# Nanobody Loops on the Surface of RuvC

The target is the bacterial crossover junction endodeoxyribonuclease RuvC, and the binder is a nanobody. Residues are numbered sequentially along each chain as shown.

Target sequence: MIILGIDPGTATTGFGVLKTDGKTEKYELIDWGWIKTDKDSLRENRLVTIHEEMLAILKKHKPDVLAIERLFFATNVKTAMAVSESLGVIRLAAAKQKIPVFDYAPMSIKLVVGGSGKADKILMKATVRKLLSIRAPNHKKTYFDDVCDALAVAICHHRRTVTGYTETSNTETQKTTKQKHVTRNHRKKNTETQNEITPKL

Starting nanobody: QVQLQESGGGLVQPGGSLRLSCAASGSTSSISFMGWYRQVPGKERELVATIDDFGYKIFADSARGRFTISRGNAKNTVYLQMNNLKPEDTAVYYCWSLDELLGDKETWGQGTQVTVSS

Predicted structure:
């Protein structure tokens, strides 16, 4: 199973590609990076860049799912609207490739991956690196921060959909969780997609 | 708006058991997680256990192995079964819910006291 995680932005959109067996907490990091746009370019041209680079990533890796961090409740409405436009063209790219999209709120990602809805970036980064068996980059100025968030989204998706958390391996619980989650996300996603795909213009 | 109603708190001896219940009412259709936090006076609220709408569960280390959490299938109700209670479990227990679709909208109950006498 290949999961593409996305941390959306306007100037920088982080991505991470994880391979998993769909059963365990064993992950292989296949690829990672970011989509950068020129902040001095027209918004429309920045959206084209995001869309085209997302299509290229999807065609290259052919992930089974796309997991996105949902960004809401920004203190600046302009920023929130701009990120929502980026999310729109990302979803469009996934739809063109017939790749299902799953959305996760920041607090849910922190809760699932970091163990607290208030987990800070240091804890999130350390947890992601531990789960992926990744040493910190030894590069002086370049850090994993943007891709740690995208990888956390992918891990969050895996934990909630294919690996049940229990003190013991509960095969019945994992089976029920997997089946119910797919059904719920399908309904939520269809409702959101229906509302987003058919604007009346 | 979502409202959370807790019940089941009280006084119990060490090694005893309590079951907490919480019912959500109002605009509940998009609640993704429900669960329990607890607070000792002078400290921040801490996670005890949560369960999502598909049964994915998260436990604090202190709760693991002693507590179980479940969620009503067609109802927005969450239950916390607390076994082998210790004096350290004495706290106010708050029901908590998260609406992911509305962008991390948290809702808190008024809290119920759990007291484990030494």
């Amino acid at each position: 199973m290949i999961i593409l995680g996305i941390d959306p932005g306007t100037a920088t959109t982080g991505f991470g590609v994880l391979k998993t067996d769909g059963k365990t907490e064993k992950y292989e990091l296949i690829d990672w990076g970011w989509i950068k746009t020129d902040k001095d370019s027209l918004r429309e041209n920045r959206l084209v860049t995001i869309h085209e680079e997302m299509l290229a990533i999807l065609k290259k890796h052919k992930p089974d799912v796309l997991a996105i961090e949902r960004l809401f409740f920004a203190t600046n409405v302009k920023t929130a609207m701009a990120v929502s436009e980026s999310l729109g063209v990302i979803r469009l790219a996934a739809a063109k490739q017939k790749i299902p999209v799953f959305d996760y709120a920041p607090m849910s990602i922190k809760l699932v991956v970091g163990g607290s809805g208030k987990a800070d970036k240091i804890l999130m980064k350390a947890t992601v690196r531990k789960l992926l068996s990744i040493r910190a980059p030894n590069h002086k100025k370049t850090y994993f921060d943007d891709v740690c968030d995208a990888l956390a989204v992918a891990i969050c998706h895996h934990r909630r959909t294919v690996t049940g958390y229990t003190e013991t391996s509960n095969t019945e619980t994992q089976k029920t969780t997997k089946q119910k989650h797919v059904t719920r996300n399908h309904r939520k996603k269809n409702t959101e997609t229906q509302n987003e795909i058919t604007p009346k213009l | 708006q979502v409202q959370l109603q807790e019940s089941g708190g009280g006084l119990v001896q060490p090694g005893g058991s309590l079951r907490l219940s919480c019912a959500a009412s109002g605009s509940t259709s998009s609640i993704s997680f429900m669960g329990w936090y607890r607070q000792v006076p002078g400290k921040e609220r801490e996670l005890v256990a949560t369960i999502d709408d598909f049964g994915y569960k998260i436990f604090a280390d202190s709760a693991r192995g002693r507590f179980t959490i479940s969620r009503g299938n067609a109802k927005n109700t969450v239950y916390l079964q607390m076994n082998n209670l210790k004096p350290e479990d004495t706290a106010v227990y708050y029901c908590w819910s998260l609406d992911e679709l509305l962008g991390d909208k948290e809702t808190w109950g008024q809290g119920t006291q759990v007291t484990v006498s030494s």

Every structure and every outcome below was computed by a predictive model, and none has been tested at the bench.

## CDR3 beside Met107

The first design carried the mutation D104S. Asp104 sits in CDR3 of the binder, where it packed against the target's Ala105 and Met107 and its side chain hydrogen-bonded to the backbone of Met107. Serine is smaller and uncharged, though still polar.

The calculation saw no real difference, so the starting nanobody remained the template. Ser104 only grazed Ala105 and Met107, and the hydrogen bond was gone. Elsewhere, the binder's Glu100 picked up a salt bridge with the target's Arg70, which may have offset the loss.

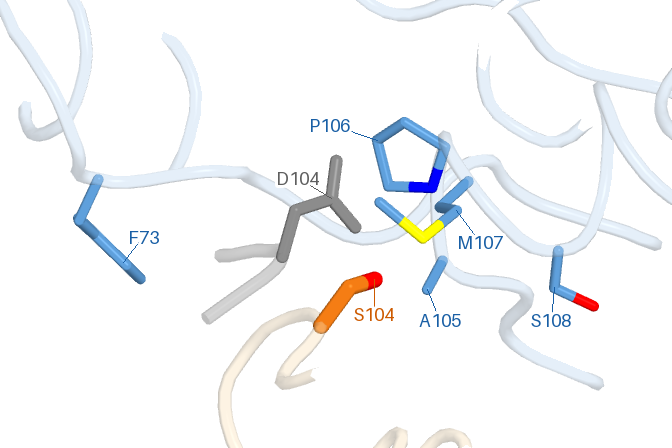
Mutation D104S, with the old side chain in gray, the new one in orange and the target's Ala105, Pro106, Met107 and neighbors in blue. Throughout, dashed lines are the polar contacts of just the one model drawn; the text goes by what most predictions agree on, which may be fewer bonds.

Next came L102I, also in CDR3. Leu102 had no steady contact with the target, and isoleucine is a hydrophobic residue of the same size with a different branching pattern.

This design was predicted to bind about as well as the template, which stayed in place. Ile102 made no steady contact either. Swapping one greasy side chain for a similar one, away from the target, probably gave the interface little to respond to.

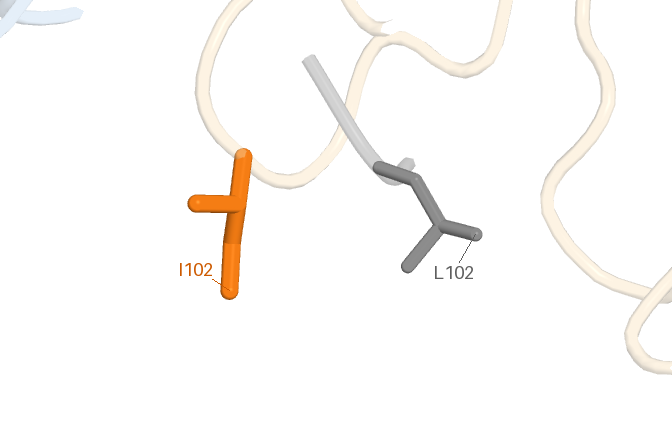
Mutation L102I in CDR3, with no target residue close enough to be drawn.

## CDR2 beside Thr166 and Leu111

The next design combined two mutations, F59N/G103P. Phe59, at the end of CDR2, had no steady target contact, while Gly103 in CDR3 only brushed the target's Phe72.

The modelled interface neither improved nor deteriorated appreciably, and the template was kept. Asn59 formed backbone-to-backbone hydrogen bonds with the target's Thr166 and Thr168. The binder's Lys57 gained one with Thr166 too, and Tyr56 also hydrogen-bonded to that residue. Pro103 lost the slight contact with Phe72. The contacts alone do not explain why several new hydrogen bonds brought no predicted gain.

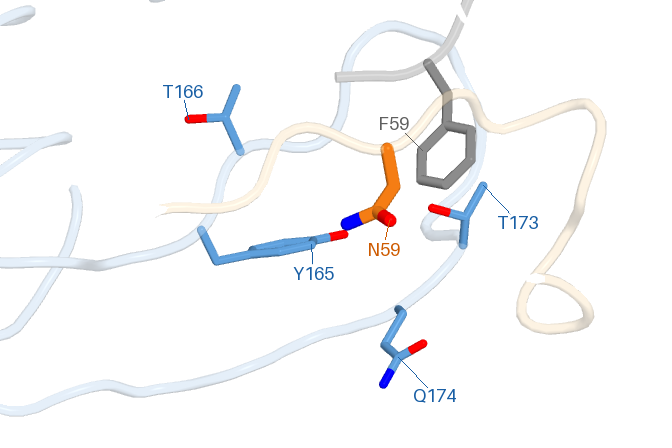
Mutation F59N at the end of CDR2, near the target's Tyr165, Thr166, Thr173 and Gln174.

D53E/I58Q followed, both in CDR2. Asp53 formed salt bridges with the target's Arg160 and Arg184. Ile58 packed on Leu111 and Val112, a hydrophobic patch on a target helix. The first mutation kept the negative charge on a longer side chain; the second replaced a hydrophobic residue with a polar one.

This design was predicted to bind more tightly, and it became the template. Glu53 kept the salt bridge with Arg160 but not the one with Arg184. Gln58 still packed on Leu111, reached Thr166, and hydrogen-bonded through its side chain to the backbone of Leu111. Nearby, the binder's Phe54 now packed on Arg160 and Thr161, and Phe33 on Ser108. One plausible reason is that glutamine added a hydrogen bond without giving up all its packing, but the two mutations were not separated, so neither can claim the credit.

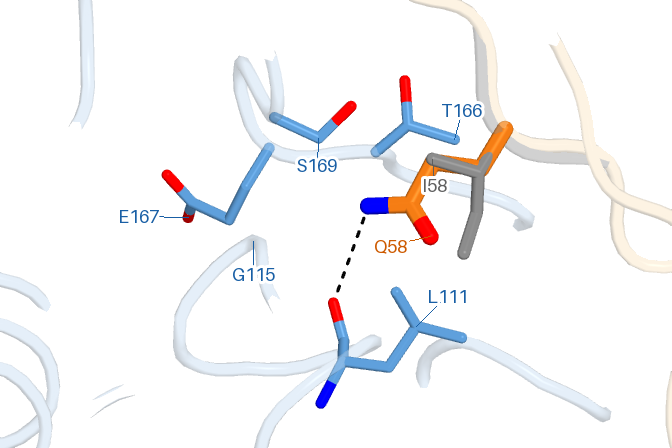
Mutation I58Q in CDR2, near the target's Leu111, Gly115, Thr166, Glu167 and Ser169.

## Around Arg160

The next design was S32D/E100N. Ser32, in CDR1, lightly touched the target's Arg160. Glu100, in CDR3, did much more: it packed on Ala105 and Ser108, hydrogen-bonded to Ser108 and to the backbone of Ala105, and formed a salt bridge with Arg160. In effect, the pair moved a negative charge from CDR3 to CDR1.

The change was disfavored by the calculation, and the template stayed. Asp32 did form a salt bridge with Arg160 and a hydrogen bond with Ser108. Asn100, however, turned to Arg70, packing on it and hydrogen-bonding to it through its own backbone. Asparagine carries no charge, so it could not replace glutamate's salt bridge; the new one from Asp32 apparently did not make up for everything lost at position 100.

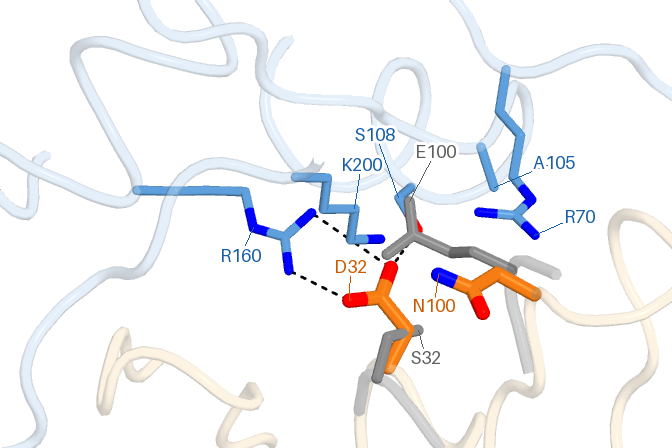
Mutations S32D and E100N, near the target's Arg70, Ala105, Ser108, Arg160 and Lys200.

G55I then tested a single position at the tip of CDR2. Gly55 has no side chain beyond a hydrogen atom, and it had no steady contact with the target.

The design was a better predicted binder and became the new template. Ile55 packed on the target's Thr161, Val162 and Gly164 and formed a backbone-to-backbone hydrogen bond with Arg160. The binder's Gln58 shifted its side-chain hydrogen bond from the backbone of Leu111 to that of Gly115, and Tyr56 lost one to the backbone of Tyr165. The likely benefit is hydrophobic surface where there had been none, set against a stretch that includes Val162.

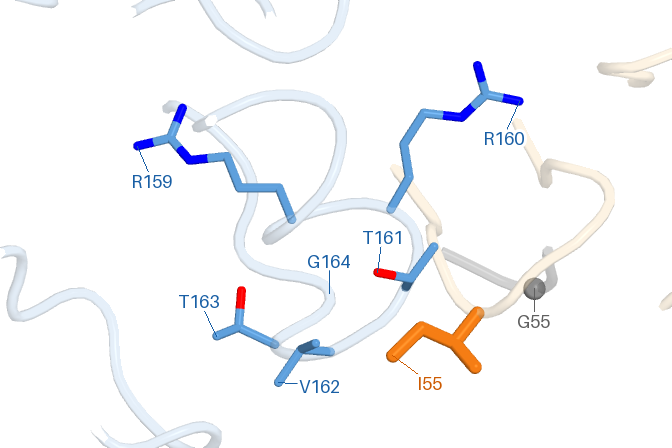
Mutation G55I at the tip of CDR2, near the target's Arg160, Thr161, Val162 and Gly164.

Y56F/E100Q removed a hydroxyl group from CDR2 and a charge from CDR3. Tyr56 packed on the target's Val112, Arg159, Arg160, Gly164 and Thr166. Glu100 again held Ser108, the backbone of Ala105 and Arg160, and its own backbone hydrogen-bonded to Arg70.

This was expected to be a weaker binder, so the template did not change. Phe56 kept much of its packing, including on Val112 and Arg160. Gln100 kept only its packing on Ala105. Glutamine matches glutamate in size but is uncharged, so the lost salt bridge with Arg160 is a reasonable suspect, though the two mutations were tested only together.

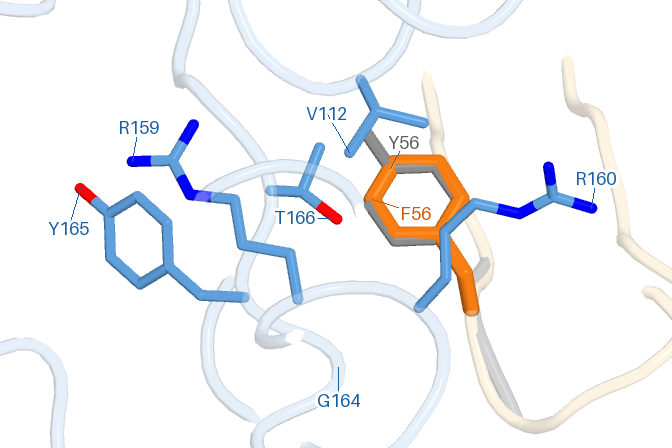
Mutation Y56F in CDR2, near the target's Val112, Arg159, Arg160, Tyr165 and Thr166.

## CDR3 between Phe72 and Met107

G103I/D104W put two bulky hydrophobic residues side by side in CDR3. Gly103 grazed the target's Phe72, and Asp104 packed on Met107 while hydrogen-bonding to its backbone.

The modelled interface deteriorated sharply, and the template was retained. Trp104 packed broadly, on Phe72, Ala105, Pro106 and Met107, while Ile103 still only grazed Phe72. Across the interface, Ile55 lost its backbone hydrogen bond with Arg160 and Tyr56 its packing on Thr166, even as the binder's Arg64 gained a salt bridge with Glu167. Perhaps the added bulk was accommodated at the expense of CDR2; larger contact area in one spot clearly did not guarantee a better prediction.

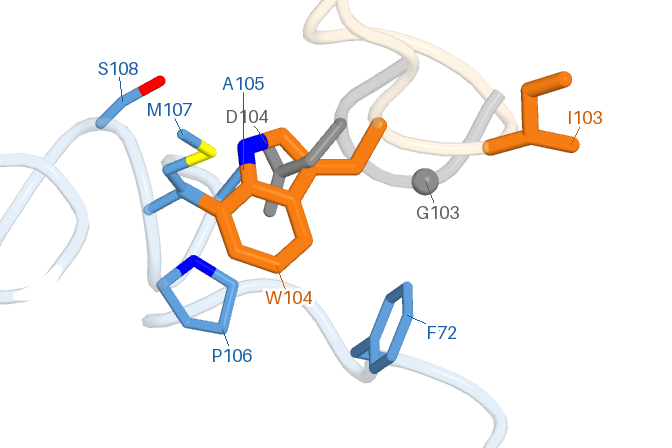
Mutations G103I and D104W in CDR3, near the target's Phe72, Ala105, Pro106, Met107 and Ser108.

## CDR2 between Leu111 and Arg160

Y56W tested position 56 by itself. The tyrosine packed on the target's Val112, Arg159, Arg160, Gly164 and Thr166, and tryptophan is a larger aromatic residue.

It was a poorer predicted binder than the template, which was kept. Trp56 retained most of that packing, added Leu111, and hydrogen-bonded to the backbone of Tyr165; only the contact with Thr166 was missing. On paper this looks like a fair exchange, so the contacts do not account for the result.

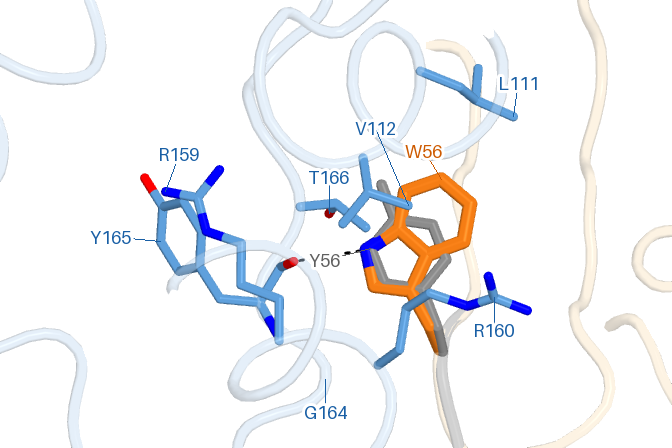
Mutation Y56W in CDR2, near the target's Leu111, Val112, Arg159, Arg160 and Tyr165.

T50K/E53K introduced two positive charges into CDR2. Thr50 had no steady target contact, and Glu53, in the current template, was only lightly touching Arg160.

The pair was strongly disfavored by the calculation and was not carried forward. Lys50 brushed Leu111, and Lys53 stayed beside Arg160. Tyr56 lost its packing on Gly164, and the binder's Glu106 lost its packing on Met107. Placing a positive lysine near a positive arginine probably caused repulsion, although the contribution of Lys50 cannot be separated.

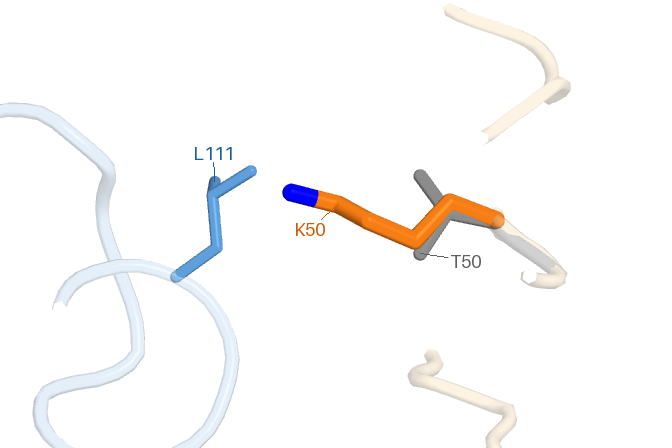
Mutation T50K in CDR2, near the target's Leu111.

## CDR1 at the edge of the interface

S29F/S30G changed two neighboring residues in CDR1. Neither serine had a steady contact with the target.

This design was favored by the calculation and became the template. Yet neither Phe29 nor Gly30 touched the target steadily, and Tyr56 even lost its packing on Thr166. Any benefit must therefore be indirect, perhaps through the shape of the loop, but the contacts do not show how, or which mutation mattered.

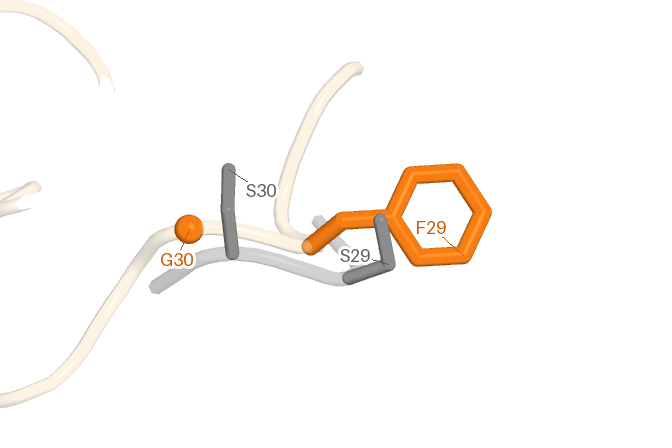
Mutations S29F and S30G in CDR1, with no target residue close enough to be drawn.

S32I/L101Y paired CDR1 with CDR3. Ser32 brushed the target's Arg160, while Leu101 lightly touched Arg70 and Phe72.

The design was predicted to bind much more weakly, and the template stood. Ile32 still only brushed Arg160, and Tyr101 lost its target contacts. Glu100 gained a salt bridge with Arg70 but lost its hydrogen bond to the backbone of Ala105. Tyr56 and Gln58 both packed on Thr166. These mixed changes give no clear reason for so large a drop.

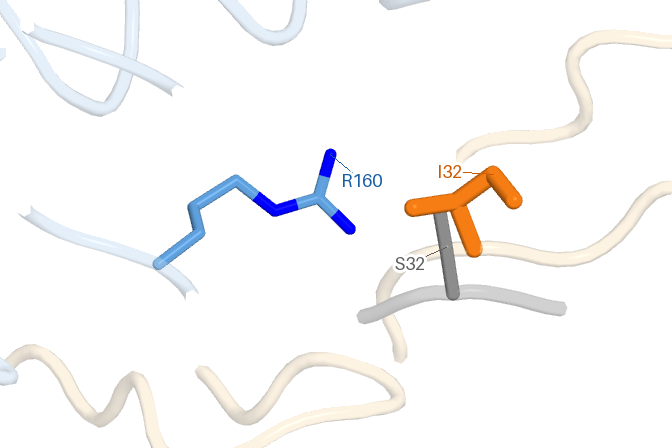
Mutation S32I in CDR1, near the target's Arg160.

## The three loops in combination

I55Y/D104F placed an aromatic residue in each of two loops. Ile55 packed on the target's Thr161, Val162 and Gly164 and shared a backbone hydrogen bond with Arg160. Asp104 packed on Ala105 and Met107 and hydrogen-bonded to the backbone of Met107.

The predicted loss was large, and the template was unchanged. The model did not settle on a trustworthy binding arrangement, so there are no new contacts to interpret and no way to tell which aromatic residue did more harm.

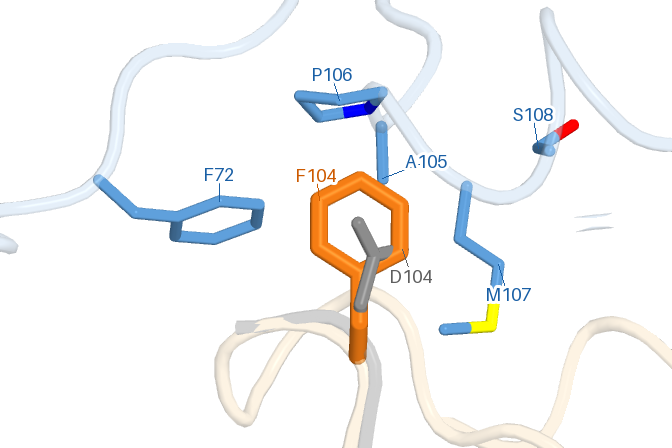
Mutation D104F in CDR3, near the target's Phe72, Ala105, Pro106, Met107 and Ser108.

S32D/D104W moved a negative charge out of CDR3 and into CDR1. Ser32 brushed Arg160; Asp104 had the same contacts with Ala105 and Met107 as before.

The modelled interface was much poorer, and the template was kept. Asp32 formed salt bridges with the target's Arg70 and Arg187, and Trp104 packed on Ala105, Met107 and Ser108. Meanwhile Glu100 lost its salt bridge with Arg160 and its packing on Ser108, and Glu106 no longer packed on Met107. The loss of Glu100's central charge pairing may have outweighed the new contacts.

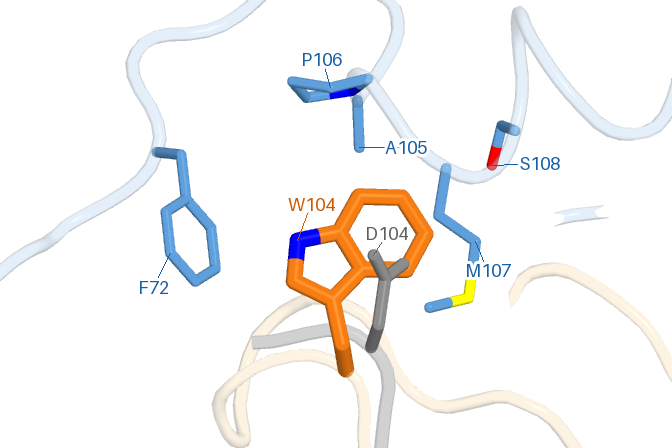
Mutation D104W in CDR3, near the target's Phe72, Ala105, Pro106, Met107 and Ser108.

I55G/L101E returned position 55 to glycine and added a negative charge in CDR3. Ile55 had its packing and backbone hydrogen bond at the tip of CDR2, and Leu101 lightly touched Arg70 and Phe72.

The result was a weaker predicted binder, and the template remained. Glu101 formed a salt bridge with Arg70, as its charge would allow, but Gly55 had no steady target contact. Losing isoleucine's hydrophobic surface is a likely factor, though this pair cannot prove it.

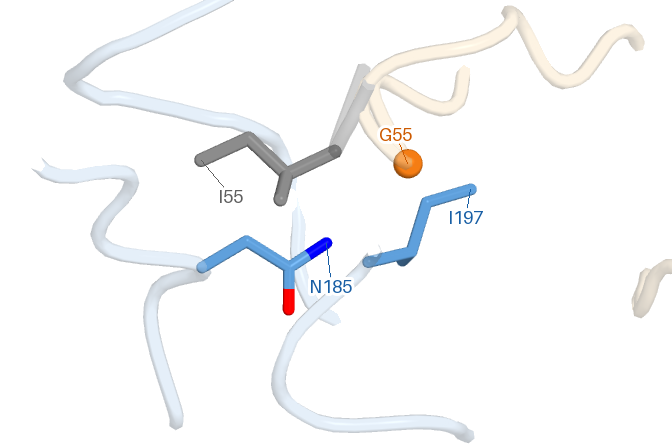
Mutation I55G at the tip of CDR2, near the target's Asn185 and Ile197.

S32F/D104S put an aromatic residue in CDR1 and shortened the side chain in CDR3. Ser32 brushed Arg160, and Asp104 still had its packing and its hydrogen bond to the backbone of Met107.

The calculation disfavored this design heavily, leaving the template as it was. Phe32 merely grazed Arg70, and Ser104 packed on Met107 alone. Glu100 also lost its hydrogen bond to the backbone of Ala105. The lost polar contacts may have contributed, but the shares of the two mutations are unknown.

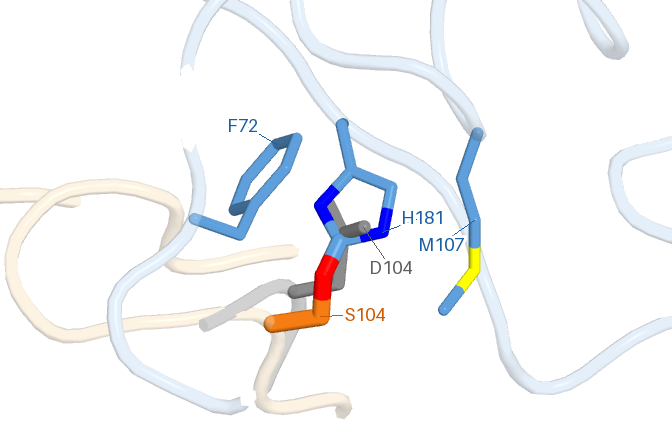
Mutation D104S in CDR3, near the target's Phe72, Met107 and His181.

I55G was then made alone. The isoleucine packed on Thr161, Val162 and Gly164 and shared the backbone hydrogen bond with Arg160.

This design was expected to be a weaker binder, and the template was retained. Gly55 lost all those contacts. Gln58 moved its hydrogen bond from the backbone of Gly115 back to that of Leu111 and packed on Leu111, which evidently did not compensate. With no second mutation involved, the result supports the inference that the hydrophobic side chain at position 55 helps.

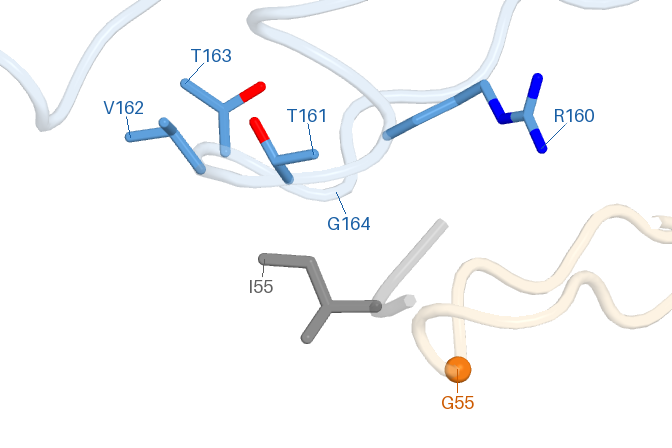
Mutation I55G at the tip of CDR2, near the target's Arg160, Thr161, Val162 and Gly164.

## The complete interface

The best design overall was the last template, carrying S29F/S30G/D53E/G55I/I58Q. It is predicted to bind far more tightly than the starting nanobody.

Final nanobody: QVQLQESGGGLVQPGGSLRLSCAASGSTFGISFMGWYRQVPGKERELVATIDEFIYKQFADSARGRFTISRGNAKNTVYLQMNNLKPEDTAVYYCWSLDELLGDKETWGQGTQVTVSS

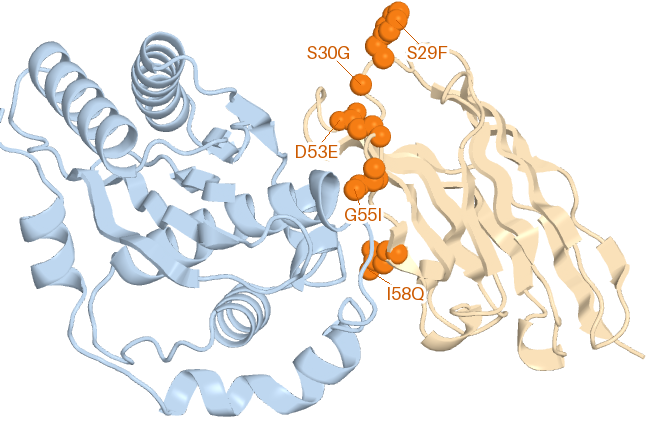
The whole final complex, with the target in pale blue, the binder in pale orange and the side chains that differ from the start as orange spheres.

## What this target wants from a binder

The predictions favor a binder that surrounds Arg160 with negative charge and covers the nearby hydrophobic surface. In the final model, the binder's Asp52, Glu53 and Glu100 all form salt bridges with Arg160. Keep position 53 acidic: lysine there was part of a strongly disfavored pair. Keep glutamate at 100 too, since both uncharged replacements came in weaker predicted designs, though always with a partner.

Position 55 calls for a hydrophobic side chain. Isoleucine was favored over glycine in both directions, each time as a single mutation. Tyrosine there was tried only alongside D104F, so its own effect is unknown.

At position 56, keep tyrosine; tryptophan alone was disfavored, and phenylalanine failed to help within a pair. At 58, glutamine can hydrogen-bond to the target's backbone, but its benefit was seen only together with D53E.

In CDR3, Trp96 and Leu98 supply packing on Leu111 and Met107. Aspartate at 104 is a sound choice, though serine was tolerated in the starting design. Avoid large aromatic residues there: each appeared in a strongly disfavored pair, even when it packed widely. Serine at 32 is also the safer option, because aspartate, isoleucine and phenylalanine all appeared in losing pairs.

Finally, S29F/S30G was favored without touching the target. Residues outside the contact surface can matter to the prediction, and new contacts alone are not a reliable sign of a better binder.